# Mutating a Minibinder Against TonB

The target was protein TonB from Gammaproteobacteria.

Target sequence: MNKSNLLVVSALFALSACSTVNQTVVTESLDLVGNKEAVEKYWVVERKVAPEYPLAAGKNGISGCVEFKLLIDGDGKPQNLTVIKSFPGSTFNKKAYEAMRKWQWTPAASNTQKQPVLTTIQLDFTTQKSVNHAEAYAACKI

Starting minibinder: MTEEELKVIEKAAKKYKEKILPSKGEDYDDWEPFVIKVSGGVFLIFFRDDDSYAVFVPEEDLKKIAEEL

The predicted pose of the binder on its target:
């Protein structure tokens, strides 16, 4: 005689609690593009994943670079990875992206607020047997 | 890279190749290093056919190698 009352109360309470607490807080990002020293005061690289060197580029002695603009979010994960420079063409972009999306940062000691930051990172792909050293240097300024 | 940077990288590649690959029991004489430079150091990529191995060398370790040249 009392079983239905207990089940109803439990079911209603659980459903109400789940629907009313969903809030997302977005912290404004700090623009540190061009200021790598300042980035280190906020985030320290915890995990670096090596890109693969594209097989055709390695076989043919091709050097180059990819530069990304990215947001380091409040969890130390890379977001909005965008190629802002690459050479030659898109040769290195896919392998560079596949590595960069797996990178992880940890907050620097002074970054108690886990402030998200906007920055750039360049990856320079070189081989000793490169046939395009001068062109890669001119394009990548490494 | 400059010629001096290449000499440092070449010595680093030899040092890290000998240190890491023998512990895996593989013949490392055929492995060619590729370099991916990033802020703070370099990845050395040791490549043979379909096999590869990567090691990160921090900038300060590259400087120590340069001082030994």
């Amino acid at each position: 005689m009392n079983k239905s009352n207990l089940l109803v109360v439990s079911a209603l309470f659980a459903l109400s609690a789940c629907s009313t607490v969903n809030q997302t807080v977005v912290t404004e990002s700090l623009d540190l593009v061009g200021n790598k020293e300042a980035v280190e005061k906020y985030w320290v690289v915890e995990r670096k994943v090596a890109p693969e060197y594209p097989l055709a580029a390695g076989k043919n002695g091709i050097s180059g670079c990819v530069e990304f603009k990215l947001l380091i979010d409040g969890d130390g994960k890379p977001q909005n990875l965008t190629v802002i420079k690459s050479f030659p063409g898109s040769t290195f972009n896919k392998k560079a992206y596949e590595a960069m999306r797996k990178w992880q940062w940890t907050p620097a000691a002074s970054n108690t607020q886990k402030q998200p930051v906007l920055t750039t990172i360049q990856l320079d792909f070189t081989t000793q047997k490169s046939v395009n050293h001068a062109e890669a240097y001119a394009a990548c300024k490494i | 890279m400059t010629e001096e940077e290449l000499k440092v990288i070449e010595k680093a590649a030899k040092k890290y190749k000998e240190k890491i690959l023998p512990s895996k029991g593989e013949d490392y004489d055929d492995w060619e290093p590729f370099v991916i430079k990033v802020s703070g150091g370099v990845f050395l990529i040791f490549f043979r056919d379909d096999d590869s191995y990567a090691v990160f060398v921090p900038e300060e370790d590259l400087k120590k190698i340069a001082e030994e040249l």

All structures and binding effects described here were predicted by computation, and none was measured.

1. The first candidate combined V35N and I45T. Binder Val35, in the first strand, formed a backbone hydrogen bond with target Thr126, while second-strand Ile45 grazed target Ala50 and Pro51. The pair was predicted to be tolerated, without gain, and was not kept. Asn35 preserved the bond, which needs no particular side chain, and Thr45 still brushed Pro51.

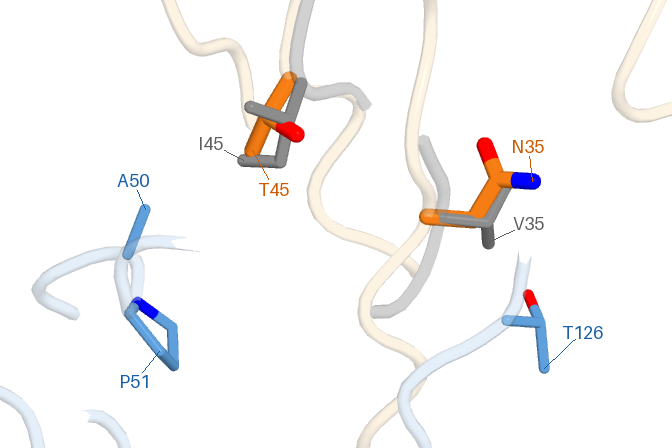
V35N and I45T near target Ala50, Pro51 and Thr126, with old side chains gray, new ones orange and target residues blue. Throughout, dashed lines are the polar contacts of just the one model drawn; the description keeps to bonds found in a majority of the models.

2. E32D, F34A and K37D altered the first strand. Glu32 formed a salt bridge with target Lys129, Phe34 lay against target Tyr53, Gly58 and Thr127, and Lys37 paired backbones with target Asp124. This candidate came out behind in the prediction and could not be placed reliably. Losing the ring or bringing two carboxylates together may have contributed.

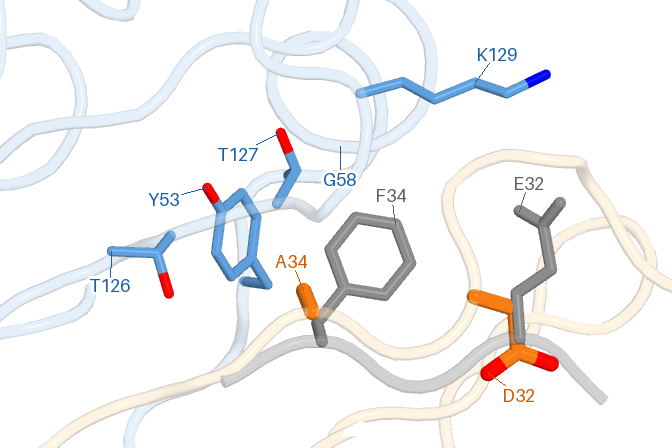
F34A and E32D with target Tyr53, Gly58, Thr126, Thr127 and Lys129.

3. E10Q neutralized a first-helix glutamate that skimmed target Gln128. Predicted binding was essentially unchanged, so the starting design remained in place. Gln10 made fuller contact with Gln128, but binder Glu32 lost its salt bridge to target Lys129. The effects may have cancelled, or both may have been minor.

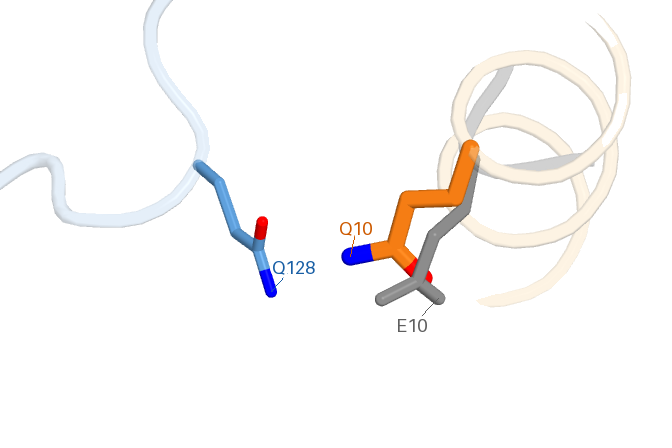
E10Q beside target Gln128.

4. F56V replaced a third-strand ring that rested on target Lys48. By the model, the candidate was less likely to bind, and its position on the target was uncertain. A ring can cover the hydrocarbon stem of lysine, which the short valine probably could not do.

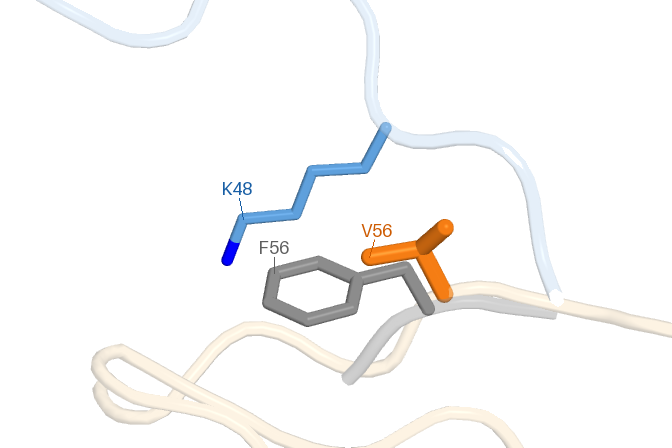
F56V beside target Lys48.

5. E10D, D49N and F56L came next. Glu10 lightly touched target Gln128, loop residue Asp49 had no consistent partner, and Phe56 met target Lys48. The combination was predicted to be severely damaging and gave no dependable complex. Removal of the ring was again a suspect, although leucine was not tested alone.

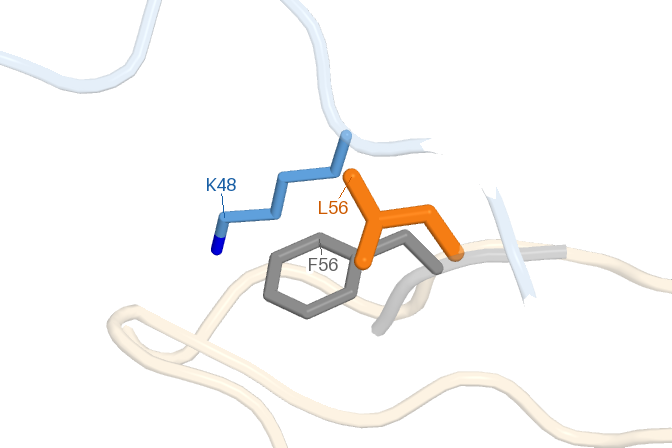
F56L beside target Lys48.

6. V35Y put an aromatic side chain where valine had offered only its backbone bond to target Thr126. The candidate came out far ahead in the prediction and became the best design so far. Tyr35 kept the bond and laid its side chain against Thr126, although binder Lys37 stopped packing against target Asp124. The broad ring probably covered surface that valine had left exposed.

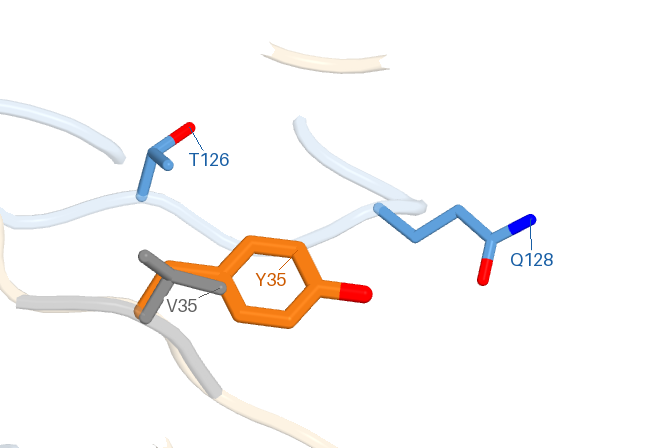
V35Y with target Thr126 and Gln128.

7. Y35F, V38Y and S39N were added to that design. Tyr35 contacted target Thr126, first-strand Val38 touched target Trp103 and Leu123, and loop residue Ser39 had no regular contact. The set was predicted to be advantageous, and all three were carried forward. Phe35 now also reached target Gln128, Tyr38 added target Ile121, and Asn39 grazed target Lys36, while binder Ile36 lost contact with target Leu123. Wider coverage by the rings was a plausible cause, but no single mutation could be credited.

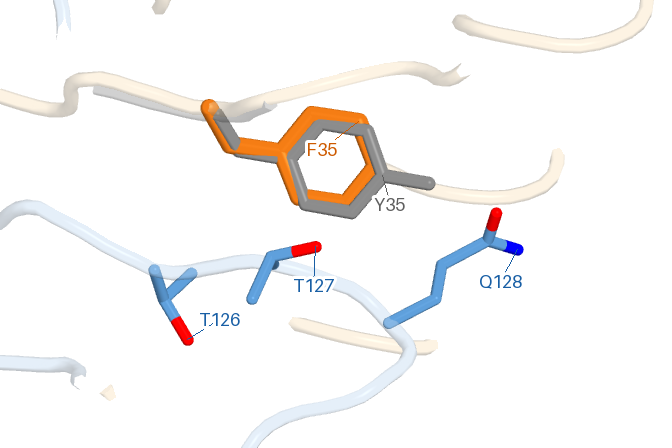
Y35F with target Thr126, Thr127 and Gln128.

8. I36N exchanged a first-strand isoleucine, nestled against target Pro51 and Phe125, for an amide of similar size. The model made this candidate much less likely to bind and found no convincing pose. Asparagine probably suited these nonpolar neighbors poorly, since they offered little to replace its hydrogen bonds with water.

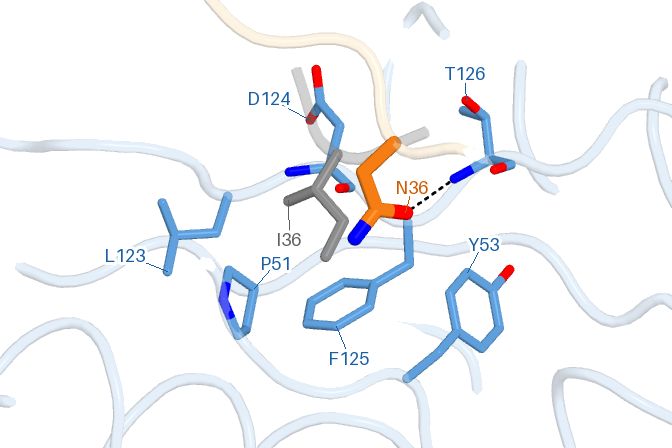
I36N among target Pro51, Tyr53 and Leu123 through Thr126.

9. E3N was paired with A54V. Glu3, in the first helix, just reached target His133, and third-strand Ala54 had no lasting target contact. The candidate was more likely to bind, by the model, and became the best design so far. Asn3 and the backbone of binder Met1 both formed hydrogen bonds to His133, while Val54 brushed target Ala50. The new bonds may have secured the binder's amino terminus, though the two mutations were not separated.

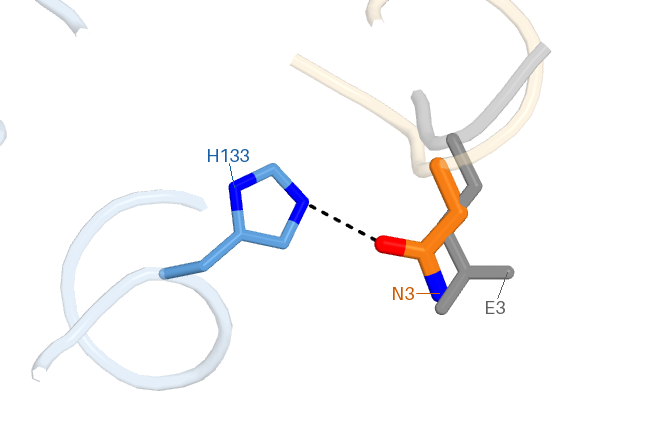
E3N beside target His133.

10. F35K, Y38V and F56E replaced three rings. Phe35 covered target Thr126 and Gln128, Tyr38 touched target Lys48, Trp103, Ile121 and Leu123, and Phe56 shared Lys48. The prediction put this candidate far behind, with no trustworthy pose. Any attraction between Glu56 and Lys48 apparently could not make up for the changes in packing.

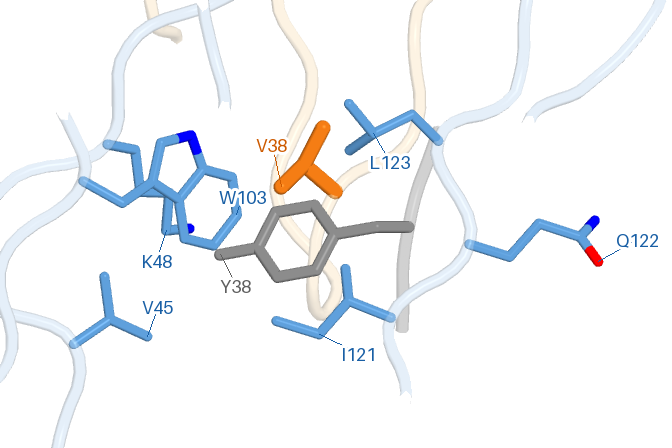
Y38V with target Val45, Lys48, Trp103, Ile121, Gln122 and Leu123.

11. F35V and F56L put aliphatic groups in place of the rings meeting target Thr126 and Gln128, and target Lys48, respectively. Together they were predicted to be highly damaging. Leu56 still touched Lys48 and Val35 retained Thr126, but neither Val35 nor binder Glu10 packed against Gln128. Binder Tyr38 gained a hydrogen bond to Lys48 while losing target Ile121 and Leu123. The smaller side chains seemed to loosen packing beyond their own sites.

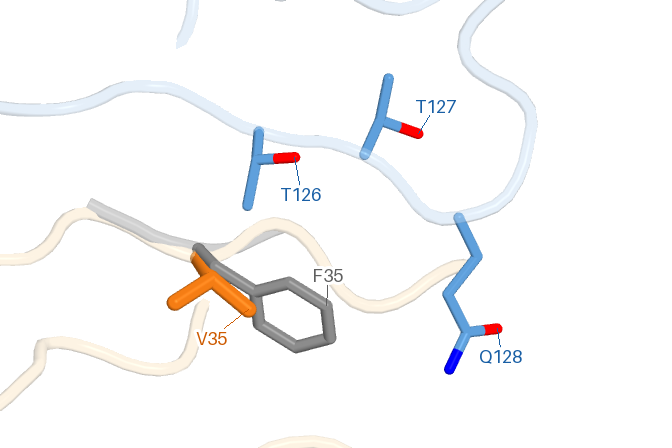
F35V with target Thr126, Thr127 and Gln128.

12. F35E and K37E introduced acids at the residues whose backbones paired with target Thr126 and Asp124. Binding became far less likely in the model, and no clear arrangement emerged. Glu35 lacked the ring's flat surface, and Glu37 may have been repelled by Asp124.

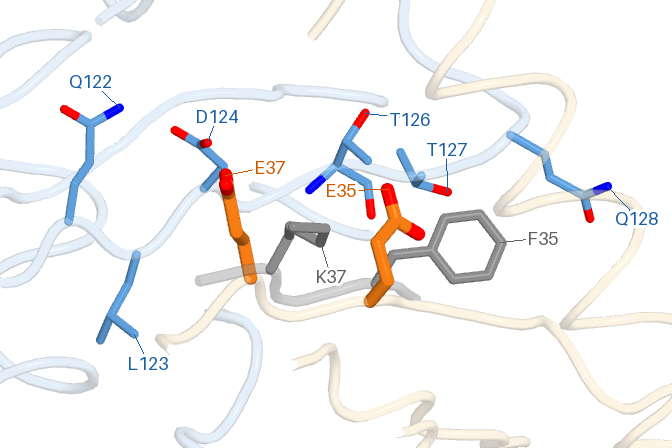
F35E and K37E, laid onto the earlier design's pose, with target Gln122 through Asp124 and Thr126 through Gln128.

13. E10D, F34I and F35L were tried together. Glu10 touched target Gln128, Phe34 spanned target Tyr53, Gly58 and Thr127, and Phe35 lay over target Thr126 and Gln128. The candidate fell far behind in the prediction. Asp10 hydrogen-bonded to Gln128, but Ile34 retained only Tyr53 and Leu35 only Thr126. The binder's amino terminus also lost its bonds to target His133 and its contact with target Tyr137. Hydrophobicity alone apparently did not reproduce the reach of the rings.

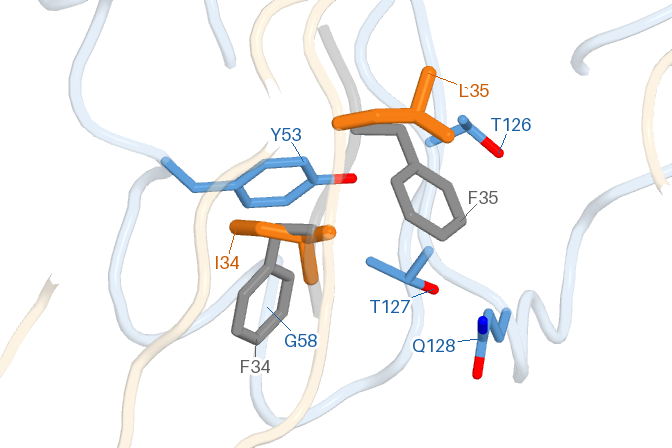
F35L and F34I with target Tyr53, Gly58, Thr126, Thr127 and Gln128.

14. F43S changed a second-strand residue that sat against target Lys48, Val49, Ala50, Pro51 and Trp103. This single mutation was predicted to be very damaging, leaving the binding geometry unresolved. The small, polar serine probably left a largely nonpolar patch unfilled.

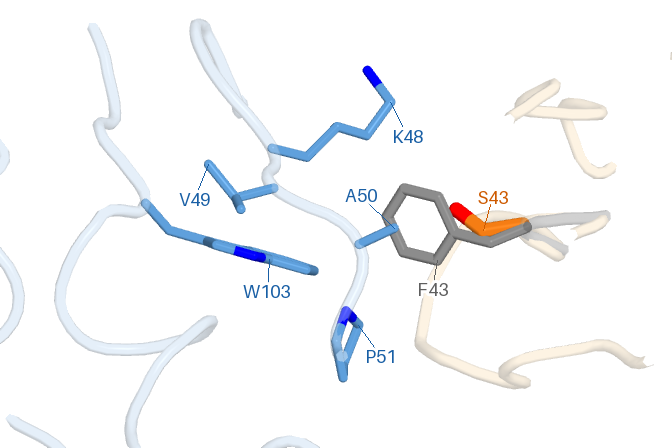
F43S, laid onto the earlier design's pose, with target Lys48 through Pro51 and Trp103.

15. The next candidate carried P33E, I36N and F43G. First-strand Pro33 touched target Gln128, Ile36 met target Pro51, Leu123 and Phe125, and Phe43 covered the patch around target Pro51 and Trp103. It came out far behind in the prediction and had no credible pose. Positions 36 and 43 had each proved sensitive alone, so little could be learned about Pro33.

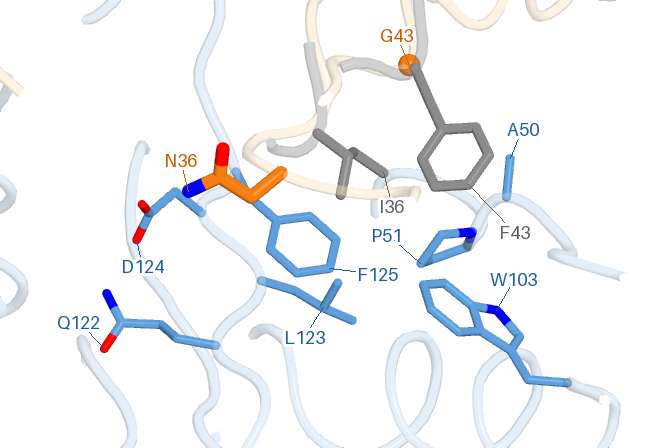
I36N and F43G, laid onto the earlier design's pose, with target Ala50, Pro51, Trp103 and Gln122 through Phe125.

16. K37D, V54I and F56W affected the backbone partner of target Asp124, a light contact with target Ala50, and the ring on target Lys48, respectively. By the model, this candidate was much less likely to bind, and its placement was doubtful. Repulsion between Asp37 and Asp124 was one possible cause, and crowding by the two larger side chains was another.

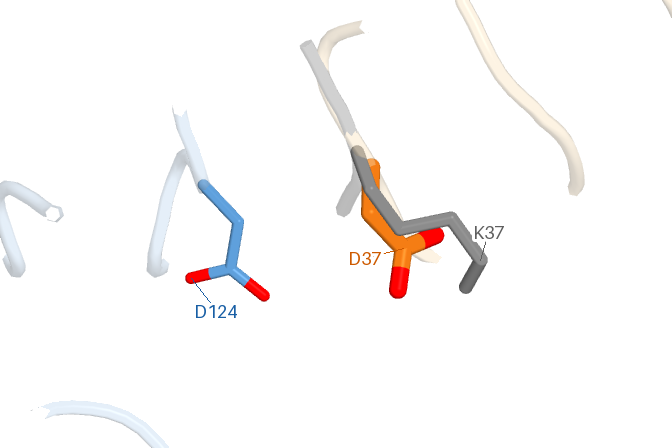
K37D beside target Asp124.

17. N3E, F35V and V54A restored three starting residues. Asn3 had bonded to target His133, Phe35 had covered target Thr126 and Gln128, and Val54 had grazed target Ala50. The reversal was predicted to be strongly damaging. Ala54 still brushed Ala50, but Val35 kept only its backbone bond, the amino terminus let go of target His133 and Tyr137, and binder Glu10 left Gln128. New packing of binder Glu32 against target Lys129, and of binder Ile36 against target Tyr53, apparently did not compensate.

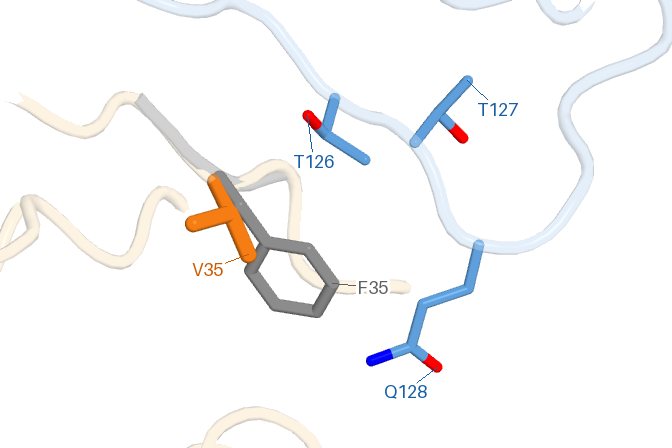
F35V with target Thr126, Thr127 and Gln128.

18. N3T, I36R and K37H changed the hydrogen-bond partner of target His133, the side chain against target Pro51, Leu123 and Phe125, and the backbone partner of target Asp124. The prediction left this candidate far behind, without a reliable complex. Placing charged arginine among nonpolar residues was a likely cause, consistent with the effect of I36N.

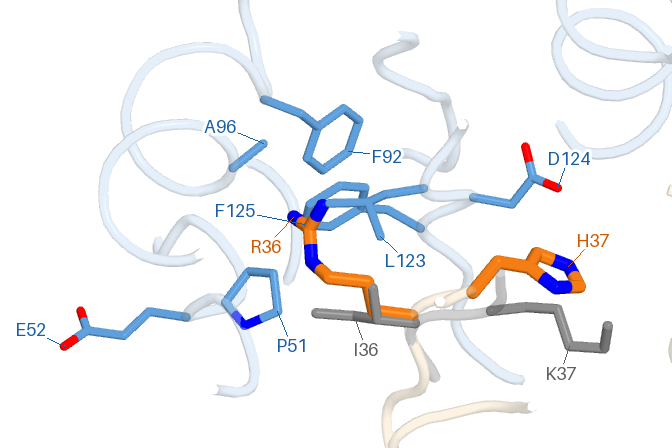
I36R and K37H, laid onto the earlier design's pose, with target Pro51, Glu52, Phe92, Ala96 and Leu123 through Phe125.

The best design overall was candidate 9, which carried E3N, V35F, V38Y, S39N and A54V. It came out far ahead of the start in the prediction, with a confidently modelled interface.

Final sequence: MTNEELKVIEKAAKKYKEKILPSKGEDYDDWEPFFIKYNGGVFLIFFRDDDSYVVFVPEEDLKKIAEEL

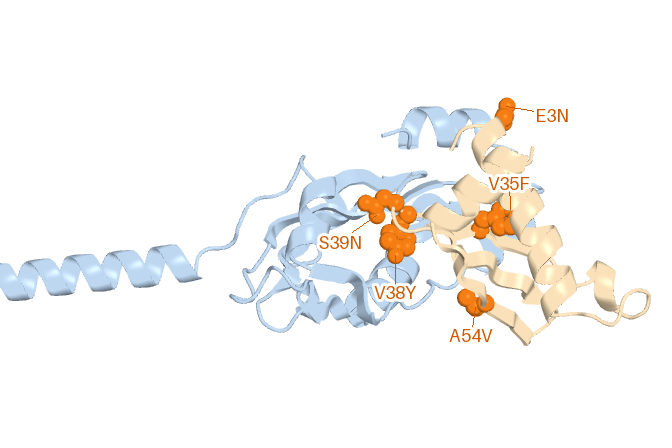
The final complex, with the target pale blue, the binder pale orange and side chains that differ from the start as orange spheres.

Against TonB, the predictions favored a binder strand whose residues 35 and 37 paired backbones with target Thr126 and Asp124, surrounded by large nonpolar side chains. Single mutations gave the clearest support for an aromatic ring at binder position 35 over target Thr126, isoleucine at 36 against target Pro51 and Phe125, phenylalanine at 43 by target Pro51 and Trp103, and phenylalanine at 56 on target Lys48. Combined mutations suggested, less firmly, Phe34 against target Tyr53, Tyr38 near target Trp103 and Ile121, and Asn3 bonded to target His133.

The predictions disfavored polar or charged groups at binder position 36 and small side chains at 43. Candidates that gave up a ring at 34, 35 or 56 also fell behind, as did those with an acid at 37 opposite target Asp124, although that acid was never tested alone.